# Reading an antibody interface with a phage protein, side chain by side chain

Our starting design is an antibody Fv that sits against a helix and a neighboring loop of a phage protein from bacteria. Every structure and binding effect here comes from computed models of the complex, not from measurement.

Target: MKIITDKLTLNELNALAANIFGNMVKAVVDVNREIIAVDAELHSDLEALLLENGSKQKDLWGINFYPELKGDEFVEFDSMINVRPSHGNKSRGVDNKEICSKIIEIVAKRVK

Starting design: VH: QVQLQESGPGLVKPSQTLSLTCSFSGFSLSTSDVAVGWIRQPSGKGLEWLAYIDDTGDTDYNPSLKSRLTISKDTSKNQVSLKITSVTAADTAVYFCARVILSKDDYWGQGTLVTVSS VL: DIQMTQSTSSLSASVGDRVTITCRASQRVSFFVAWYQQKPGKAVKLLIYYADKLKSGVPSRFSGSGSGTDYTLTISSLQQEDFATYFCQQNYLMTVTFGQGTKLEIK

The two are predicted to dock like this:
């Protein structure tokens, strides 16, 4: 597990994918602090890492990277940690498009 | 009220550096989620994105032009600047600055024409 | 490199007409599509963002639709002031590209 506060290269992301899932890396994004925790078997472990690191649960969203895919398949909005009916997110995805856009902006800054 | 205005030299000779300034009001680059960018339009042609700079100073450049572009900001003056080195006639265009918020270029300046000619 | 293609460069229509302008992305861009209006001597205006959301202050006769690679801008009843050039844009991962534009001319 690692918290990305500067940059992660695409080559490094591919190497992380090979370690656990082969083609995918689980990640959790803090949309307020603009940081990403990556590389665990479970999104909940990345969430816990960020909470211990000073994040707030309301700011944390689970995603998956598919480093070999292009376009809208590179980032998948899918995690059980996203299911928060009391906060207006009913799916495993990210229902609010502004939050999706913020997540994609953070990914663009951190993963190059 | 959000407003942006471009200023530039009007005429630049080939091989020189083109410098542009965007002055804006009604917002600050001290707010997260906000960036300012540059877009250009050659006469009778489409729009071409050039660069963005955000509140943290992070930059993104059009990959086809990256080696010639430098974007910078002066947050205290509410200004963003763009430099384009080694200009040619292909750099003749109307240059726009725009505010970017959550993937929206929601406010644009009126544009400034820059002509590259001997 | 995600290319945006507006297959129609110029379109003529009369006041009151329903007008549809199309845009195709070379890769899937989800809802990261916007539409802009450009008039000579005026600042470019954002009309539609996130493929189908109307920007505040834009007349309700404008609407957007589409997903994946195919996107449309619709003007339900063309007005005299709608004479302009219209651009689509993709903005996925901050790698921004624009369509070449569609000039809407009023008969």
């Amino acid at each position: 597990m690692k918290i990305i506060t500067d940059k992660l290269t695409l080559n490094e992301l591919n190497a992380l994918a090979a370690n656990i899932f082969g083609n995918m890396v689980k990640a959790v994004v803090d949309v307020n602090r603009e940081i990403i925790a990556v590389d665990a078997e479970l999104h909940s472990d990345l969430e816990a890492l960020l909470l211990e690191n000073g994040s707030k649960q309301k700011d944390l969203w689970g995603i998956n990277f598919y480093p070999e895919l292009k376009g809208d398949e590179f980032v998948e909005f899918d995690s059980m940690i996203n299911v928060r009916p009391s906060h207006g997110n009913k799916s495993r995805g990210v229902d609010n498009k502004e939050i999706c856009s913020k997540i994609i902006e953070i990914v663009a800054k951190r993963v190059k | 009220q959000v407003q942006l205005q471009e200023s530039g030299p009007g005429l630049v000779k080939p091989s020189q550096t083109l410098s542009l300034t965007c002055s804006f009001s009604g917002f600050s680059l001290s707010t997260s989620d906000v960036a300012v960018g540059w877009i250009r339009q050659p006469s009778g042609k489409g729009l071409e994105w050039l660069a963005y700079i955000d509140d943290t100073g992070d930059t993104d450049y059009n990959p086809s032009l990256k080696s010639r572009l430098t974007i910078s900001k002066d947050t205290s003056k509410n200004q963003v600047s763009l430099k384009i080195t080694s200009v040619t006639a292909a750099d003749t265009a109307v240059y726009f600055c725009a505010r970017v918020i959550l993937s929206k270029d929601d406010y644009w300046g009126q544009g400034t024409l820059v002509t590259v000619s001997s | 490199d995600i290319q945006m293609t507006q297959s129609t460069s110029s379109l003529s229509a009369s006041v009151g007409d329903r007008v549809t302008i199309t845009c195709r992305a070379s890769q899937r861009v989800s809802f990261f599509v916007a539409w802009y209006q450009q008039k000579p001597g005026k600042a470019v205006k954002l009309l539609i963002y996130y493929a189908d959301k109307l920007k505040s202050g834009v007349p309700s006769r404008f609407s957007g639709s589409g997903s994946g690679t195919d996107y449309t801008l619709t003007i339900s009843s063309l007005q005299q002031e709608d004479f302009a050039t219209y651009f689509c844009q993709q903005n996925y991962l901050m790698t921004v590209t624009f369509g070449q534009g569609t000039k809407l001319e009023i008969k």

The target helix, from Lys97 to Lys109, meets both antibody chains, while the target loop around Gly71 and Asp72 meets the light chain. Binder residues are labelled heavy or light and numbered sequentially along each chain. Each mutant is built from and compared with the template, the best design so far.

## 1. Light Phe31Leu

Problem: In CDR-L1, light Phe31 rests against target Lys97 and Cys100. Would light Phe31Leu be a step backward?

Solution: Yes, predicted binding worsens sharply. The mutant has no reliable placement on the target. Leucine keeps the hydrophobic character, so the size and flat shape of the ring may matter.

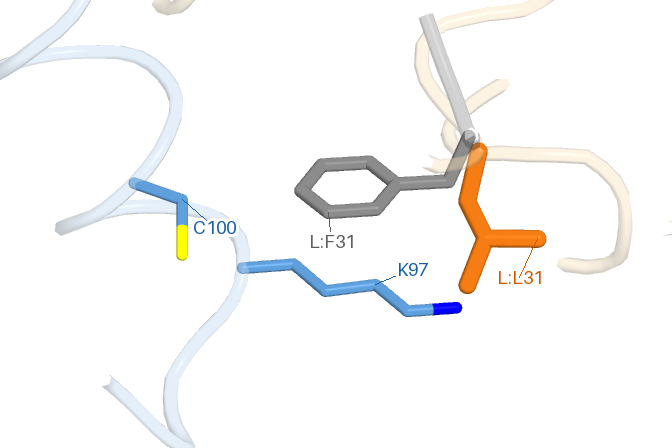
Light Phe31Leu overlaid on the template's pose, with the old side chain gray, the new one orange, and target Lys97 and Cys100 blue. Throughout, dashed lines are the polar contacts of just the one model drawn; the discussion ignores those that don't recur across predictions.

## 2. Light Tyr92Val

Problem: Light Tyr92 in CDR-L3 touches target Gly71, Asp72 and Ile104, and hydrogen-bonds to the Gly71 backbone. Would light Tyr92Val bind better or worse than the template?

Solution: Far worse, by prediction, with no dependable pose. Valine lacks the hydroxyl and is probably too short to span the target's loop and helix.

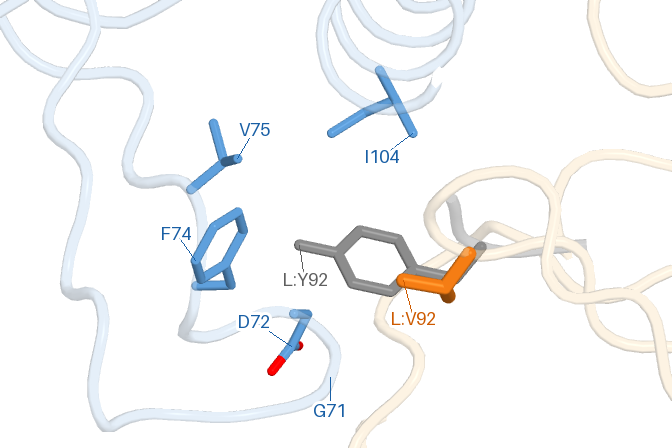
Light Tyr92Val with target Gly71, Asp72, Phe74, Val75 and Ile104.

## 3. Light Arg28Asn

Problem: Light Arg28 in CDR-L1 holds target Asp72 through packing, a salt bridge and a hydrogen bond between backbones. Were the binder to carry light Arg28Asn, how would it fare?

Solution: Likely much worse than the template, and its docking is uncertain. Neutral asparagine could keep a backbone bond, which points to the missing charge or reach.

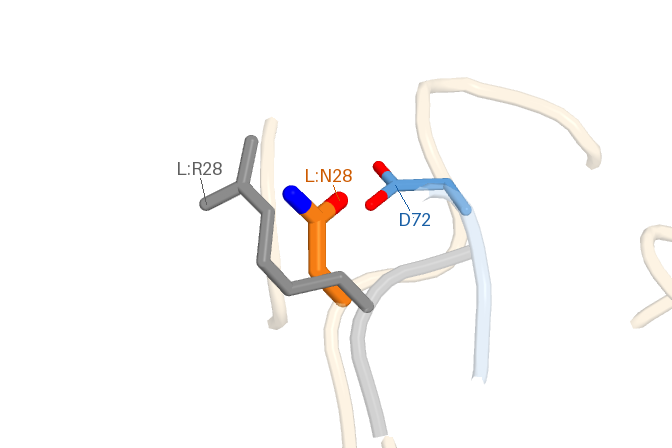
Light Arg28Asn overlaid on the template's pose beside target Asp72.

## 4. Heavy Ser103Arg

Problem: Heavy Ser103 in CDR-H3 hydrogen-bonds to target Ser101 and, through its backbone, to Glu105. What consequence does heavy Ser103Arg have for binding?

Solution: Essentially none is predicted, so the template stays. Arginine lies against target Glu105, and that packing may offset the two lost hydrogen bonds.

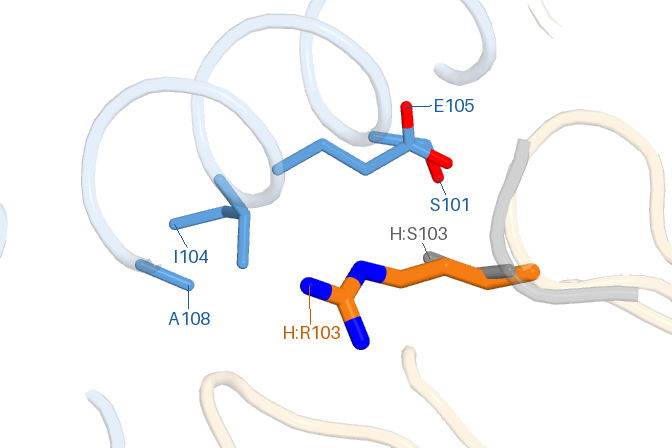
Heavy Ser103Arg with target Ser101, Ile104, Glu105 and Ala108.

## 5. Heavy Ser32Asp and light Tyr92Leu

Problem: Heavy Ser32 in CDR-H1 has no lasting target contact, while light Tyr92 links target Gly71 and Asp72 with Ile104. Suppose heavy Ser32Asp and light Tyr92Leu are introduced together. What happens to binding?

Solution: It is expected to weaken greatly, and no clear binding mode emerges. Losing the tyrosine is a plausible cause, as with valine, but the two replacements cannot be separated.

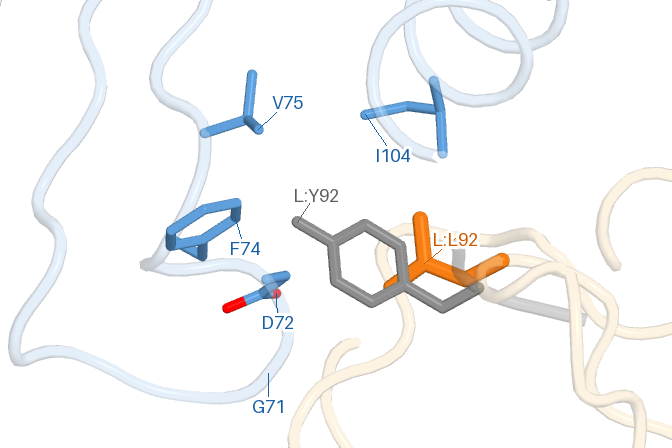
Light Tyr92Leu overlaid on the template's pose, with target Gly71, Asp72, Phe74, Val75 and Ile104.

## 6. Light Asp52Val

Problem: Light Asp52 in CDR-L2 forms a salt bridge with target Lys97. Would light Asp52Val set the binder back?

Solution: Yes, a long way in the model, which cannot place the mutant reliably. Valine presumably leaves the lysine's charge without a partner.

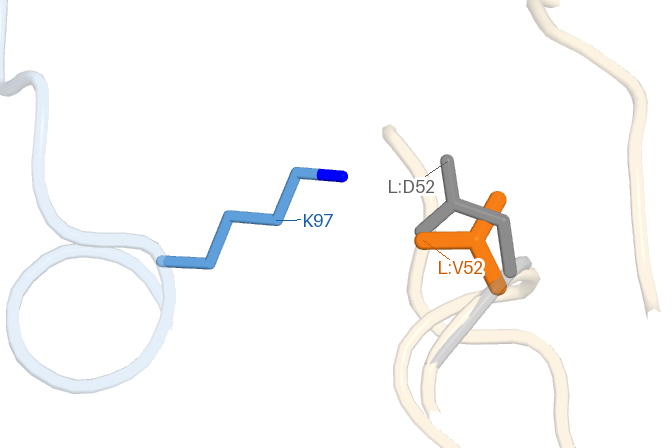
Light Asp52Val overlaid on the template's pose beside target Lys97.

## 7. Heavy Ser103Glu

Problem: Heavy Ser103 makes hydrogen bonds to target Ser101 and Glu105. Would heavy Ser103Glu bind better or worse than the template?

Solution: Predicted binding is far worse, with no settled pose. Since the larger arginine is tolerated, repulsion from target Glu105 is a likelier cause than bulk.

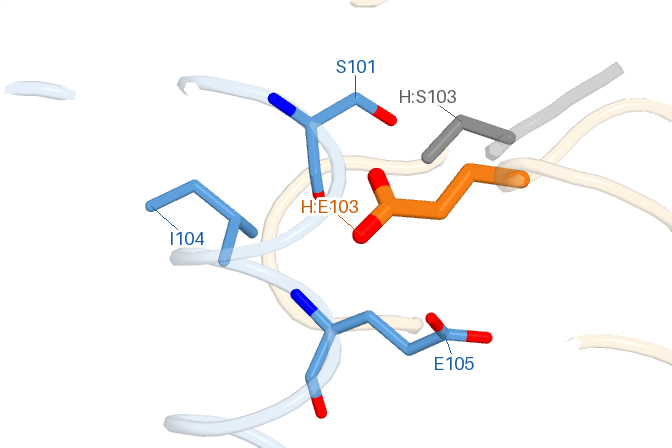
Heavy Ser103Glu with target Ser101, Ile104 and Glu105.

## 8. Light Arg28Tyr and light Tyr50Thr

Problem: Light Arg28 pairs with target Asp72, and light Tyr50 in CDR-L2 covers target Lys97, Glu98 and Ser101. Were the binder to carry light Arg28Tyr and light Tyr50Thr, how would it fare?

Solution: Likely far worse, and the modelled arrangement is unreliable. One replacement removes a charge and the other a broad ring, so either or both could be responsible.

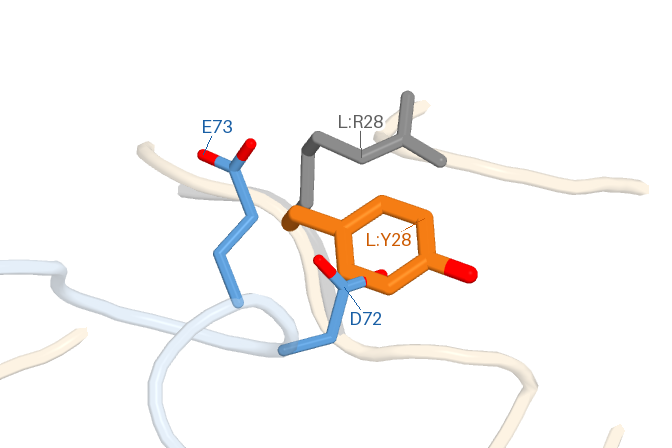
Light Arg28Tyr overlaid on the template's pose, with target Asp72 and Glu73.

## 9. Light Tyr50Arg

Problem: Light Tyr50 lies across Lys97, Glu98 and Ser101 on the target helix. What does light Tyr50Arg do to binding?

Solution: Computed binding becomes much weaker, without a trustworthy pose. Arginine may pack less well than the ring, and it would bring positive charge near target Lys97.

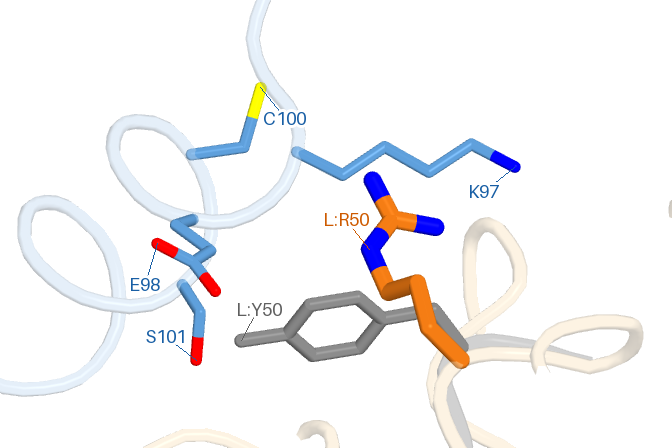
Light Tyr50Arg overlaid on the template's pose, with target Lys97, Glu98, Cys100 and Ser101.

## 10. Heavy Ser32Arg

Problem: Heavy Ser32 makes no consistent contact with the target. Suppose heavy Ser32Arg is introduced. What happens to binding?

Solution: It is predicted to weaken severely, and the binder's position becomes uncertain. The serine's contacts do not explain this, though a long, charged side chain might disturb its surroundings.

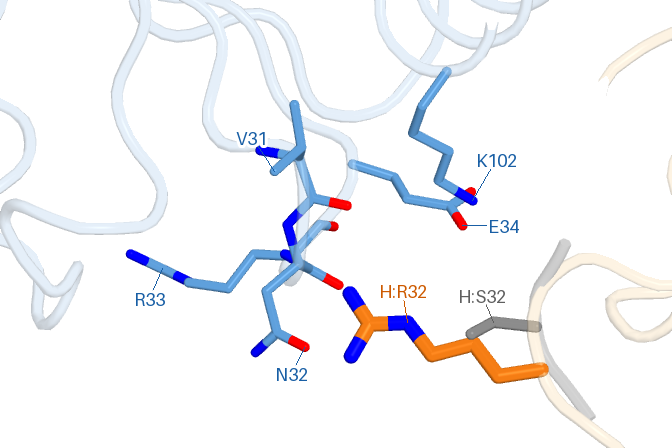
Heavy Ser32Arg overlaid on the template's pose, with target Val31, Asn32, Arg33, Glu34 and Lys102.

## 11. Light Phe31Gln

Problem: Light Phe31 presents its ring to target Lys97 and Cys100. Would light Phe31Gln be a step backward?

Solution: Yes, a large one in the prediction, which yields no convincing complex. Flexible, polar glutamine is probably a poor substitute for a rigid, nonpolar surface.

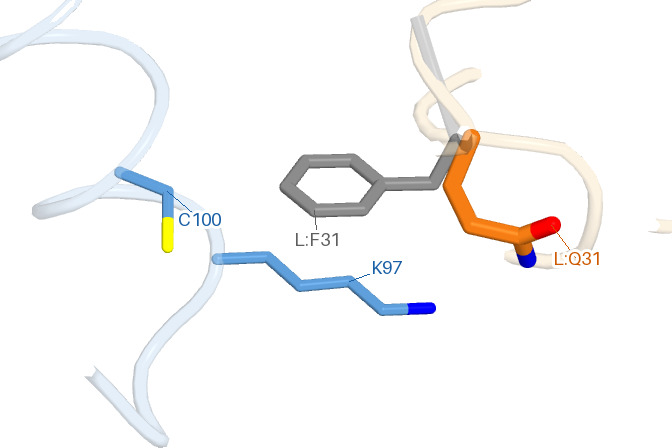
Light Phe31Gln overlaid on the template's pose, with target Lys97 and Cys100.

## 12. Light Phe31Asp

Problem: Light Phe31Asp puts an acid where the ring meets target Lys97 and Cys100. Would this mutant bind better or worse than the template?

Solution: Far worse, according to the model, and no pose is secure. Any attraction to the lysine apparently fails to make up for the ring's packing.

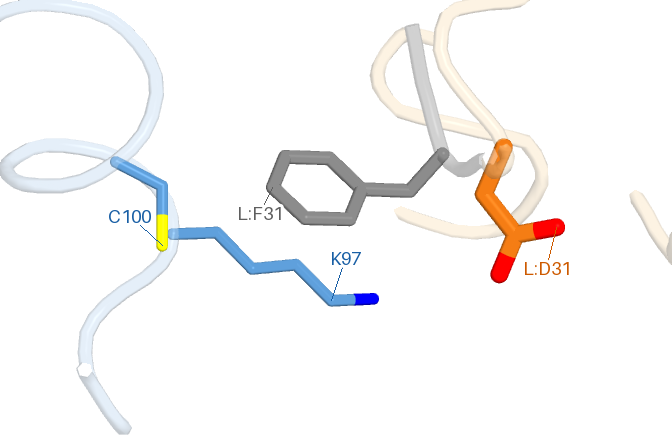
Light Phe31Asp overlaid on the template's pose, with target Lys97 and Cys100.

## 13. Light Phe31Trp

Problem: Light Phe31Trp enlarges the aromatic side chain that touches target Lys97 and Cys100. Were the binder to carry it, how would it fare?

Solution: Likely far worse than the template. Tryptophan keeps both contacts, light Ser30 gains a hydrogen bond to target Asp72, and light Leu93 reaches target Phe74. However, heavy Leu102 and Ser103 lose their hydrogen bonds to the target helix. The bigger ring may shift the binder at the expense of CDR-H3.

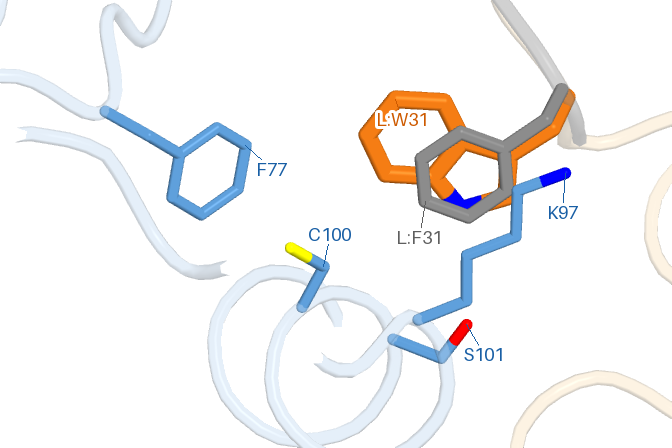
Light Phe31Trp with target Phe77, Lys97, Cys100 and Ser101.

## 14. Light Ser30Gly

Problem: Light Ser30 in CDR-L1 leans on target Asp72 and hydrogen-bonds to it through its own backbone. What consequence does light Ser30Gly have?

Solution: Predicted binding becomes much stronger, and this mutant is the new template. Glycine keeps the backbone bond and gives up the packing. No new contact explains the gain, but glycine's flexibility may let the loop settle with less strain.

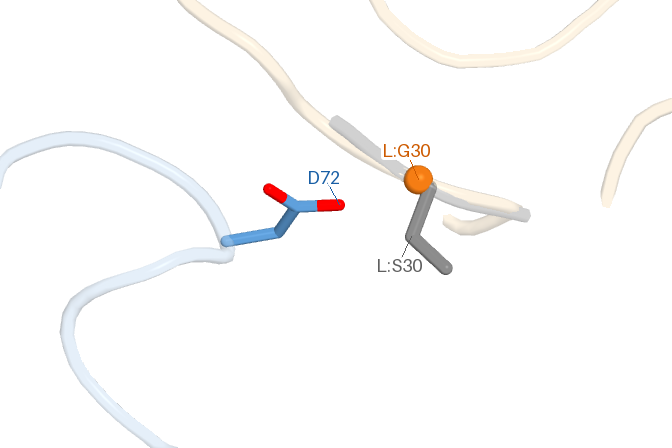
Light Ser30Gly beside target Asp72.

## 15. Light Lys53Glu

Problem: Light Lys53 in CDR-L2 sits close to another positive residue, target Lys97. Suppose light Lys53Glu is introduced. What happens to binding?

Solution: It is expected to improve, and the replacement joins light Gly30 in the template. Glutamate forms a salt bridge with target Lys97, and light Tyr50 adds a backbone hydrogen bond to the same residue. Turning repulsion into attraction is the likely benefit.

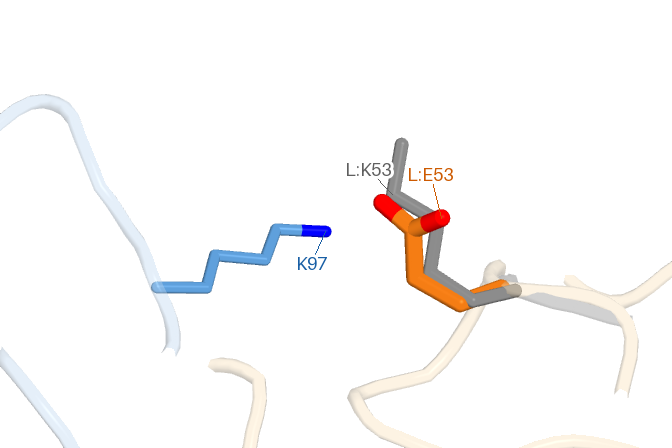
Light Lys53Glu beside target Lys97.

## 16. Heavy Asp55Tyr and heavy Val100Arg

Problem: Neither heavy Asp55 in CDR-H2 nor heavy Val100 in CDR-H3 touches the target consistently. Would heavy Asp55Tyr with heavy Val100Arg be a step backward?

Solution: No, a predicted step forward, and both enter the template. The tyrosine hydrogen-bonds to target Glu34, on a strand. The arginine forms a salt bridge with target Glu105, to which heavy Ser103 regains its backbone bond. Engaging these acids probably helps, though neither replacement can be credited alone.

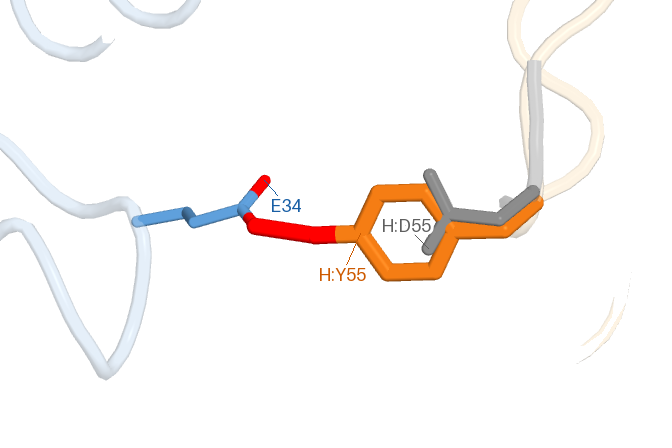
Heavy Asp55Tyr beside target Glu34.

## 17. Heavy Asp33Tyr and light Phe31Ser

Problem: Heavy Asp33 in CDR-H1 sits against target Lys102 in a salt bridge, close to the like-charged Glu34. Light Phe31 touches target Lys97 and Cys100. Would heavy Asp33Tyr with light Phe31Ser bind better or worse than the template?

Solution: Worse, by prediction, so neither is kept. The tyrosine hydrogen-bonds to the backbone of target Val31 and contacts Glu34, Lys102, Glu105 and Ile106, while the serine finds no steady partner. Heavy Leu102 gains packing with target Ser101, as does light Arg28 with target Asp72.

Three other links disappear: heavy Ser103 to target Glu105, heavy Lys104 to target Glu98, and light Gln27 to target Lys70. Losing the phenyl ring and salt bridges may outweigh the new packing, but each replacement's share is unknown.

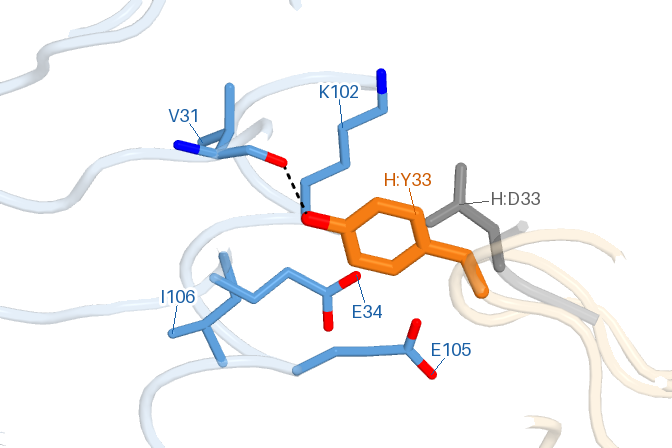
Heavy Asp33Tyr with target Val31, Glu34, Lys102, Glu105 and Ile106.

## What this target wants from a binder

The best design is mutant 16, which carries light Ser30Gly, light Lys53Glu, heavy Asp55Tyr and heavy Val100Arg. Its interface is modelled with confidence, and its predicted binding is far better than the starting design's.

Final design: VH: QVQLQESGPGLVKPSQTLSLTCSFSGFSLSTSDVAVGWIRQPSGKGLEWLAYIDYTGDTDYNPSLKSRLTISKDTSKNQVSLKITSVTAADTAVYFCARRILSKDDYWGQGTLVTVSS VL: DIQMTQSTSSLSASVGDRVTITCRASQRVGFFVAWYQQKPGKAVKLLIYYADELKSGVPSRFSGSGSGTDYTLTISSLQQEDFATYFCQQNYLMTVTFGQGTKLEIK

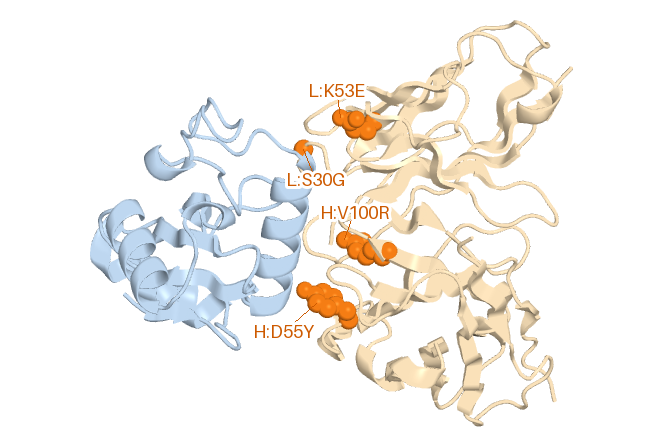
The final complex, with the target pale blue, the binder pale orange, and side chains that differ from the start as orange spheres.

The predictions favor specific aromatic side chains on the light chain: phenylalanine at 31 and tyrosine at 50 against the target helix, and tyrosine at 92 between helix and loop. They also prefer glycine to serine at light 30. Light Phe32, Leu93 and Met94 and heavy Leu102 add packing, though no mutant tests them.

Around this core, the models favor complementary charges: acids at light 52 and 53 for target Lys97, and arginine at light 28 for target Asp72. Heavy Tyr55 and Arg100 are favored as a pair, facing target Glu34 and Glu105. Further heavy-chain salt bridges reach target Glu98, Lys102, Lys109 and Lys112.

The predictions argue against shrinking or enlarging light Phe31, giving up the tyrosines at light 50 and 92, or removing the charges at light 28 and 52. They also disfavor glutamate at heavy 103, beside target Glu105, and arginine at heavy 32, even though the serine there has no steady contact to lose.